The binder covered a mixed surface of helix and strand on its target, an ABM domain-containing protein from Actinomycetota. The helices offered mostly nonpolar side chains, while the strands added more of these, along with an aspartate and backbone groups available for hydrogen bonding. The binder was an antibody Fv, made of a VH and a VL chain.

Target sequence: MSVVVVAVLTPKPDRRGEVRAALVEAVEATHHEPGCELYSLNENDGAFVFVERWASREALDAHLAGPVLKKLGAVFADAVVDSNVQILSPVAAGDPAKSSV

Starting design: VH: QVQLVQSGAEVKKPGASVKVSCKASGYTFTYFDINWVRQAPRQGLEWMGMIDRRSGATRYAQKFKDRVTMTRDTSTSTVYMELSSLRSEDTAVYYCARLKHLPYYYLIDYWGQGTLVTVSS VL: DIVMTQTPLSLSVTPGQPASISCRSSESLLNIAGFNLLYWYLHKPGQPPQLLIYLAENRYSGVPDRFSGSGSGTDFTLKISRVEAEDVGVYYCMQGTEYSATFGGGTKVEIK

Here is the predicted structure of the unmutated complex.
Amino acid sequence: MSVVVVAVLTPKPDRRGEVRAALVEAVEATHHEPGCELYSLNENDGAFVFVERWASREALDAHLAGPVLKKLGAVFADAVVDSNVQILSPVAAGDPAKSSV
Amino acid sequence: QVQLVQSGAEVKKPGASVKVSCKASGYTFTYFDINWVRQAPRQGLEWMGMIDRRSGATRYAQKFKDRVTMTRDTSTSTVYMELSSLRSEDTAVYYCARLKHLPYYYLIDYWGQGTLVTVSS
Amino acid sequence: DIVMTQTPLSLSVTPGQPASISCRSSESLLNIAGFNLLYWYLHKPGQPPQLLIYLAENRYSGVPDRFSGSGSGTDFTLKISRVEAEDVGVYYCMQGTEYSATFGGGTKVEIK
């Protein structure tokens, strides 16, 4: 069963560039992980937003316990002021080509 | 500069209520939960409850659930903790502390100066 | 309920000498992301508690490098490589596996 994750990160304004660089590095590493179907970094003026799809909960759990998250933890503690992480189940509705992440 | 400034010391009789305020400044109030922690004389730190940064929803420690109410006023960046049916064992210093949400963990990084509440007959 | 047990209850340390404080939890503090949700606080006389160590081993911003944390699962240690006069106070471990935090009983550190 695929798992969708949406994670919103709000950086300190004066640390935004450092956070962005760390997140880009994390994207590149995560794309090599088993079961990563989507790991998409997006942004607006105030936030970074991940949209993710994992082949299974087990694949997500392996990612969470892996080195990418561990490396990011210290960056987040110092340079991020807020986050919201949602682990989600897809809802089958409408045209699959338009309703899937 | 982050500050959490609490209301002054209070002396109360058993059975009364107390309402302690905590005014936040120097940060975006709605990015951080506020927690309340107390320390009775010669005792350790005891978590009492929290108010969620986004919804204002509360969660209380089971020990205090029937006697504590936490509220907030976002227009003044102030949180309130009210403890009712006071007993002598409620004599303590009460702290507010902010909580920063990070992916898969949190930090409680800044605390108010504390408010002494003395309950005596 | 998670029980946090600290030892010793107090330490009397000659300035410049090391100190070591133990914290044990009744349940593992590892979360699904492999973080040990264990924190160390210092409560100095007349001041609010201050965060020293988060996630068992990481120094919070501005904390001197003489402080270090270690451990995993249920067994954790805080070390001070050289105790200074400003380090006097009560040290608490805290678990963060739930919204409801649980603190250890504290370890008082004094200079002799």
């Amino acid at each position: 069963m695929s798992v969708v994750v949406v994670a919103v990160l709000t950086p300190k304004p004066d640390r935004r560039g450092e956070v962005r660089a760390a997140l880009v590095e994390a994207v590149e590493a995560t794309h090599h992980e088993p079961g990563c179907e989507l790991y998409s970094l997006n942004e607006n003026d105030g936030a970074f937003v991940f949209v993710e799809r994992w082949a299974s909960r087990e694949a997500l759990d392996a990612h969470l316990a892996g080195p990418v998250l561990k490396k990011l933890g210290a960056v987040f503690a110092d340079a991020v002021v807020d986050s919201n992480v949602q682990i989600l189940s897809p809802v089958a509705a409408g045209d699959p080509a338009k309703s899937s992440v | 500069q982050v500050q959490l400034v609490q209301s002054g010391a209070e002396v109360k009789k058993p059975g009364a209520s107390v309402k302690v305020s905590c005014k936040a400044s120097g940060y975006t109030f709605t990015y951080f939960d506020i927690n309340w922690v107390r320390q009775a004389p010669r005792q350790g730190l005891e978590w009492m409850g929290m108010i969620d940064r986004r919804s204002g929803a509360t969660r209380y420690a089971q020990k205090f659930k029937d006697r504590v109410t936490m509220t907030r006023d976002t227009s003044t960046s102030t949180v309130y903790m009210e403890l009712s049916s006071l007993r002598s064992e409620d004599t303590a210093v009460y702290y507010c502390a902010r909580l920063k949400h990070l992916p898969y963990y949190y930090l409680i990084d800044y605390w108010g100066q504390g408010t002494l509440v003395t309950v005596s007959s | 309920d998670i029980v946090m047990t600290q030892t010793p209850l107090s330490l009397s340390v000659t300035p410049g000498q090391p100190a070591s404080i133990s914290c044990r939890s009744s349940e593992s503090l590892l979360n699904i992301a492999g973080f040990n949700l264990l924190y160390w606080y210092l409560h100095k006389p007349g001041q609010p508690p201050q965060l020293l160590i988060y996630l068992a081993e990481n120094r919070y911003s501005g904390v001197p490098d003489r402080f270090s944390g270690s451990g995993s699962g249920t067994d954790f240690t805080l070390k001070i490589s050289r105790v200074e006069a400003e380090d006097v106070g009560v040290y608490y471990c805290m678990q963060g596996t739930e919204y409801s935090a649980t603190f250890g009983g504290g370890t008082k550190v004094e200079i002799k």

Residues are numbered sequentially along each chain, not by an antibody scheme. At the start, CDR-H3 spanned both parts of the site, from target L64, L69 and F76 in the helices to S83 and V85 in a strand. CDR-H1 and CDR-H2 gathered around target D82, and VL lay against the helices. Every structure and binding effect described here was computed, not measured. Each variant was built on the best design so far, called the incumbent, and compared with it.

## Variant 1: VH K100V and L107F

Against the starting design, the variant with VH K100V and L107F was predicted to lose heavily on affinity. In CDR-H3, K100 had hydrogen-bonded to the backbone of target A77 and V80 and rested against V81, while VH L107 only grazed target A77. The variant could not be placed reliably on the target. Valine cannot make lysine's side-chain hydrogen bonds, but neither substitution could be blamed alone, and both were dropped.

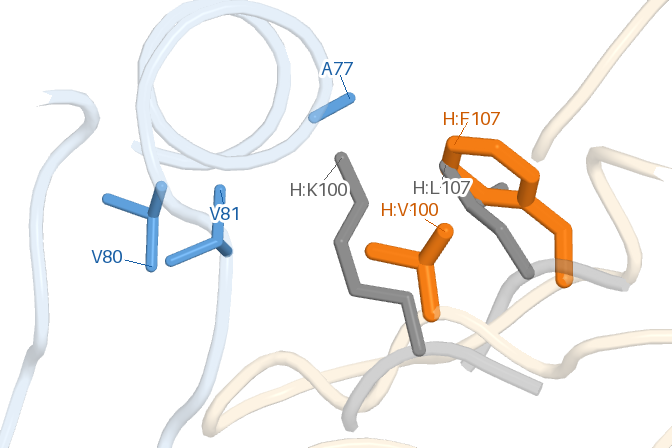
VH K100V and L107F are laid onto the earlier design's pose, with old side chains in gray, new ones in orange, and target A77, V80 and V81 in blue. In every panel, a dashed line is a polar contact in that particular model; a bond that most other predictions lack is treated as absent in the text.

## Variant 2: VH P103Q

Predicted binding under VH P103Q was severely impaired. This CDR-H3 proline had nestled against target L9, F76 and S83, and with glutamine no dependable binding arrangement emerged. A flexible, polar side chain probably suited this largely nonpolar spot poorly, and the loop may have needed proline's rigidity. Proline stayed.

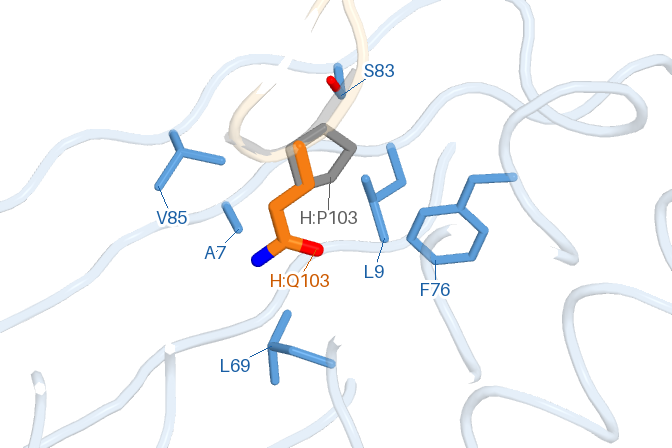
VH P103Q is shown with target residues including L9, F76, S83 and V85.

## Variant 3: VH Y105F

Introducing VH Y105F greatly increased predicted affinity. The CDR-H3 tyrosine had hydrogen-bonded to the backbone of target G73, whereas phenylalanine lay against G73, F76 and A77. Removing the hydroxyl apparently let the ring settle onto a nonpolar patch of helix. A hydrogen bond is not automatically a net gain, because its partners must first give up their bonds to water. This variant became the incumbent.

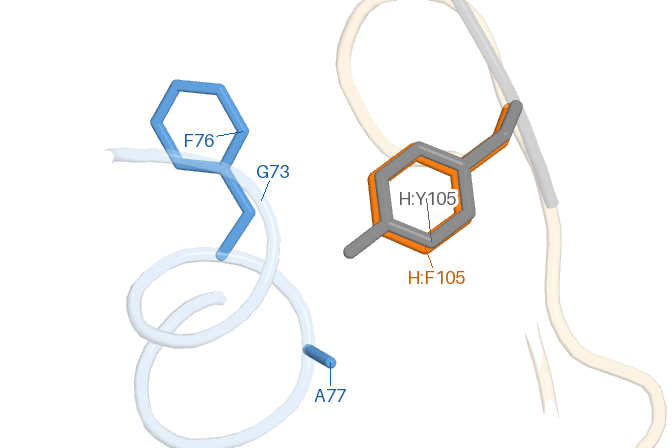
VH Y105F is shown with target G73, F76 and A77.

## Variant 4: VH K100L

When VH K100L was made, modelled binding went down sharply. Leucine kept the contact with target V81 but lost lysine's hydrogen bonds to the backbone of A77 and V80. Backbone carbonyls near the end of a helix are good partners for a positively charged amine, which may explain why nonpolar contact alone fell short. The incumbent kept its lysine.

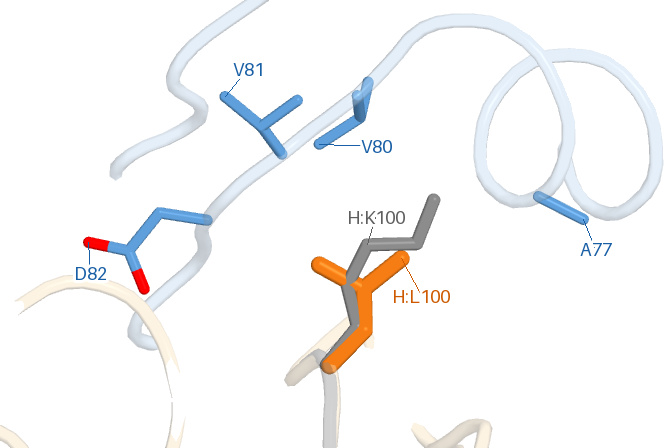
VH K100L is shown with target A77, V80, V81 and D82.

## Variant 5: VL F35I

Once VL F35I was in the sequence, computed affinity was much lower. The CDR-L1 phenylalanine had leaned on target L69, but isoleucine found no lasting contact, and VH F105 also lost touch with target F76. The ring may have both reached the helix and supported CDR-H3. The substitution was discarded.

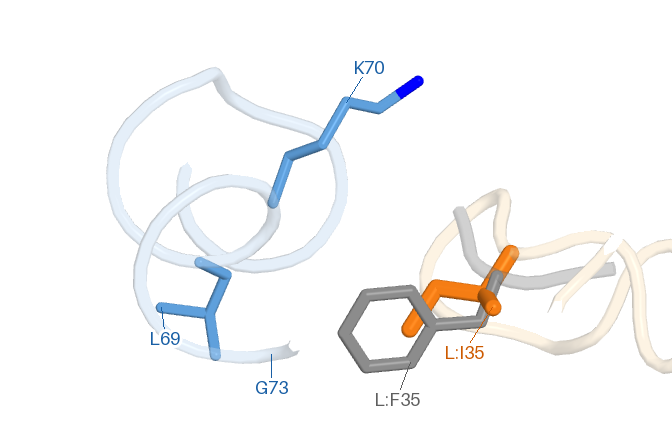
VL F35I is shown with target L69, K70 and G73.

## Variant 6: VH Y31E

Against the incumbent, VH Y31E lost on predicted affinity. The CDR-H1 tyrosine had covered target T10, V81 and D82, while glutamate touched only D82. Less coverage of the strands, and a negative charge beside an aspartate, were both plausible costs. Tyrosine was retained.

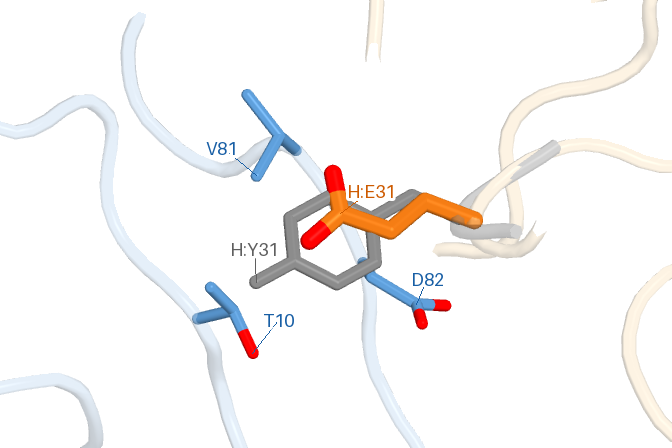
VH Y31E is shown with target T10, V81 and D82.

## Variant 7: VL Y99D

Binding under VL Y99D was predicted to improve. Neither residue at this CDR-L3 position made a persistent contact with the target. Elsewhere, VH P103 lost a contact with target V85, and VH F105 lost one with target A77. The contacts did not explain the gain, but the variant became the incumbent, carrying VH Y105F with it.

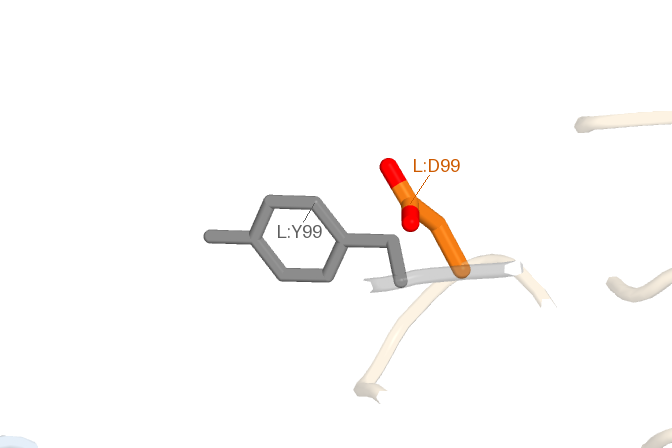
VL Y99D is shown with no target residue close enough to be drawn.

## Variant 8: VH P103W

Introducing VH P103W greatly decreased predicted affinity. Proline's fit against target L9, F76 and S83 gave way to a complex too uncertain to interpret. Since polar glutamine and bulky, largely nonpolar tryptophan both fared badly, proline's compact shape or its restraint of the backbone seemed to matter beyond hydrophobicity. The incumbent stood.

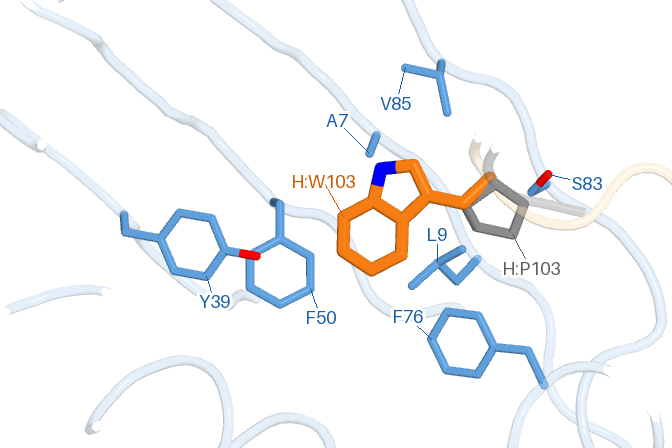
VH P103W is shown with target residues including L9, Y39, F50, F76 and S83.

## Variant 9: VL S61Y

With VL S61Y, modelled binding went down. Serine and tyrosine at this CDR-L2 position both merely brushed target D78. The larger side chain gained no real contact, but the reason for the loss was unclear. It was not carried forward.

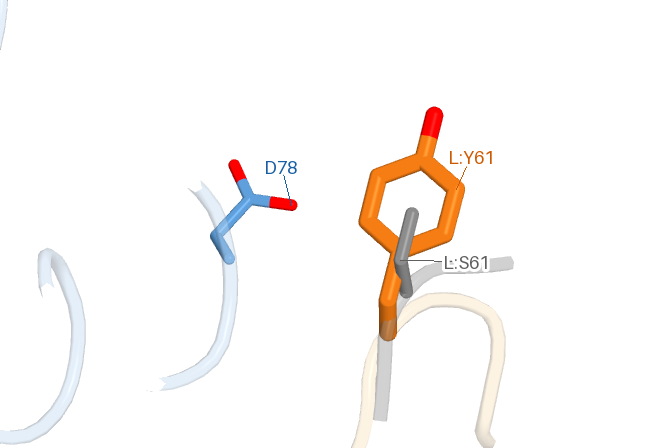
VL S61Y is shown with target D78.

## Variant 10: VH L107I

Once VH L107I was in place, expected affinity was lower. In the incumbent, this CDR-H3 leucine now rested against target A77, and isoleucine did too. Branching closer to the backbone might have disturbed the loop, though the contacts showed no cause. Leucine remained.

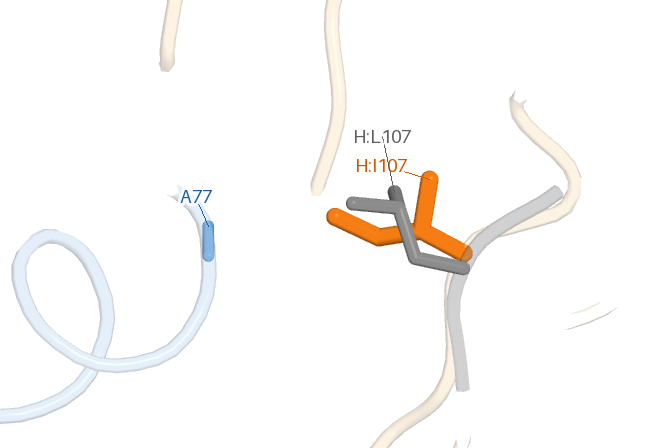
VH L107I is shown with target A77.

## Variant 11: VH L102M

Against the incumbent, VH L102M lost by a wide margin on computed affinity. This CDR-H3 leucine had pressed against target F76 and V80 while its backbone hydrogen-bonded to S83. The methionine variant yielded no trustworthy placement. Although also nonpolar, methionine is longer and more flexible, and may have lacked the shape to seat the loop. It was set aside.

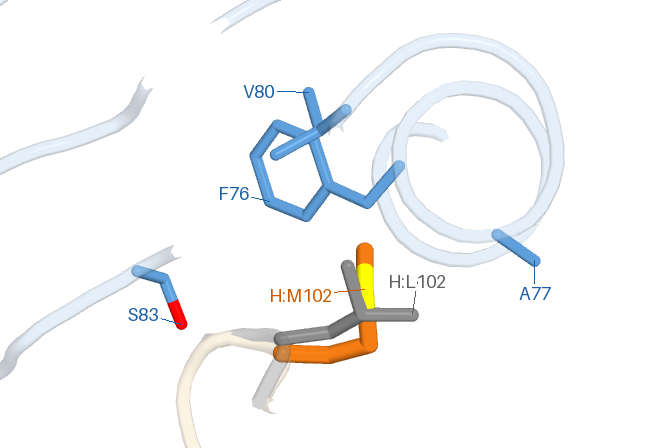
VH L102M is shown with target F76, A77, V80 and S83.

## Variant 12: VL Y54I

Predicted binding under VL Y54I was impaired. This framework tyrosine had sat against target A77, whereas isoleucine only skimmed G73 and A77. Such small target residues protrude very little, so the binder probably needed the ring's reach to meet them. Tyrosine stayed.

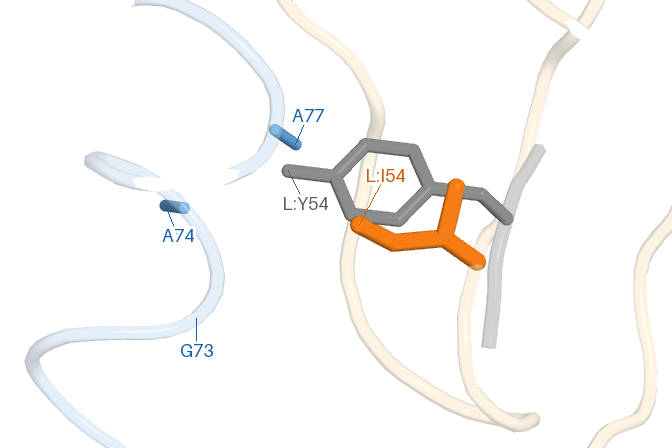
VL Y54I is shown with target G73, A74 and A77.

## Variant 13: VH F105Y

Introducing VH F105Y, a return to the starting residue, decreased modelled affinity. Phenylalanine's packing with target G73 and F76 was exchanged for hydrogen bonds to the backbone of G73 and A77. This supported the inference from variant 3 that nonpolar contact was worth more here than a hydroxyl's bonds. Phenylalanine was kept.

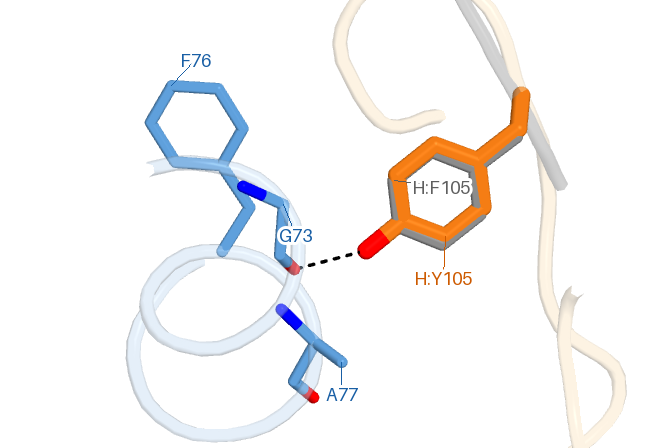
VH F105Y is shown with target G73, F76 and A77.

## Variant 14: VL G34A and G96L

When VL G34A and G96L were made together, predicted binding went up. Neither glycine had held a stable contact with the target. The new alanine in CDR-L1 met target A65, while the leucine in CDR-L3 still had no regular partner there. The added methyl group may have extended the nonpolar interface, and replacing either glycine could have stiffened a loop, so the credit could not be divided. Both substitutions entered the incumbent.

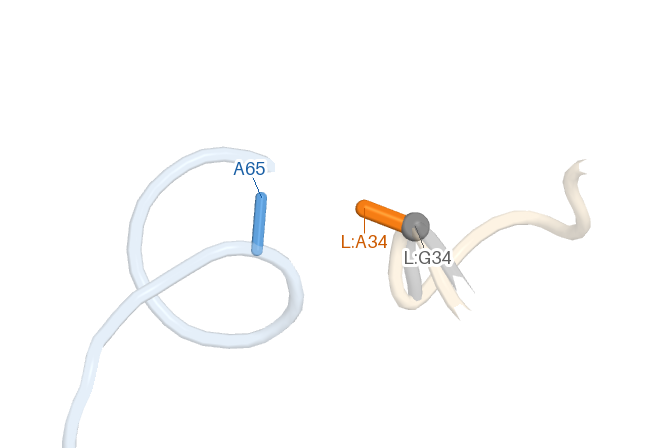
VL G34A is shown with target A65.

## Variant 15: VH L102T

Once VH L102T was in the sequence, computed affinity was lower. Threonine preserved the contact with target F76 and the backbone hydrogen bond to S83, but no longer reached V80. Taken with the methionine result, this suggested a preference for leucine's particular size and branching. The incumbent was unchanged.

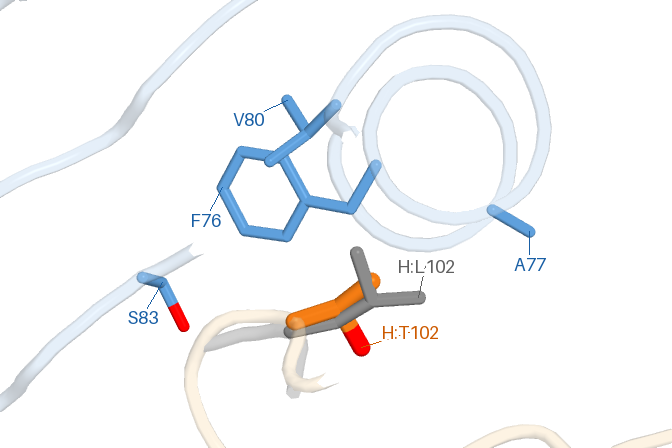
VH L102T is shown with target F76, A77, V80 and S83.

## Variant 16: VL S61N

Against the incumbent, VL S61N roughly tied on predicted affinity. Asparagine, like serine, only grazed target D78, and a contact gained between VH L102 and target A77 brought no clear benefit. This peripheral position seemed to tolerate a small polar residue better than the bulky tyrosine. Serine was retained.

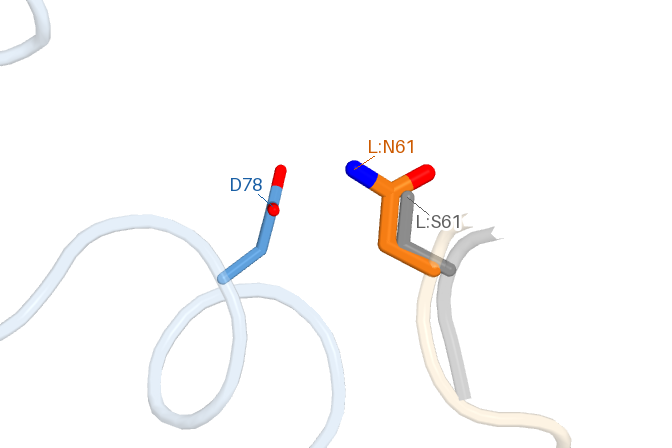
VL S61N is shown with target D78.

## The resulting design

The best design overall was variant 14, which combined VH Y105F with VL G34A, G96L and Y99D. It was predicted to bind far better than the starting design, and its interface was modelled with confidence.

Final design: VH: QVQLVQSGAEVKKPGASVKVSCKASGYTFTYFDINWVRQAPRQGLEWMGMIDRRSGATRYAQKFKDRVTMTRDTSTSTVYMELSSLRSEDTAVYYCARLKHLPYFYLIDYWGQGTLVTVSS VL: DIVMTQTPLSLSVTPGQPASISCRSSESLLNIAAFNLLYWYLHKPGQPPQLLIYLAENRYSGVPDRFSGSGSGTDFTLKISRVEAEDVGVYYCMQLTEDSATFGGGTKVEIK

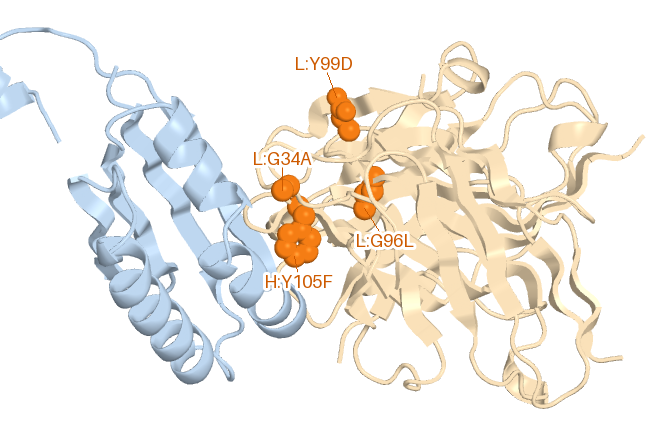
The whole final complex is shown with the target in pale blue, the binder in pale orange, and side chains that differ from the start as orange spheres.

## What the target wanted from a binder

The predictions favored a CDR-H3 that combined bonds to the target's backbone with closely fitted nonpolar side chains. That meant lysine at VH 100 for the backbone of target A77 and V80, leucine at VH 102 and proline at VH 103 around target F76, phenylalanine at VH 105 against the helix, and leucine at VH 107 beside target A77. Around this core they favored aromatic rings at VH 31, VL 35 and VL 54. They also favored VL A34 and L96 as a pair, and VL D99 for reasons the contacts did not reveal.

Other modelled contacts went untested by substitution. VH H101 hydrogen-bonded through its backbone to target S83, VH Y104 lay against target L64, L69 and V85, and salt bridges joined VH R53 and R54 to target D82 and VL E57 to target K70.

The predictions argued against a nonpolar replacement for VH K100, a hydroxyl on the ring at VH 105, an acid at VH 31, isoleucine in place of the VL rings at 35 and 54, and a bulky ring at VL 61. Within the CDR-H3 core, even exchanging leucine for methionine or isoleucine carried a predicted cost, so shape appeared to matter as well as chemical class.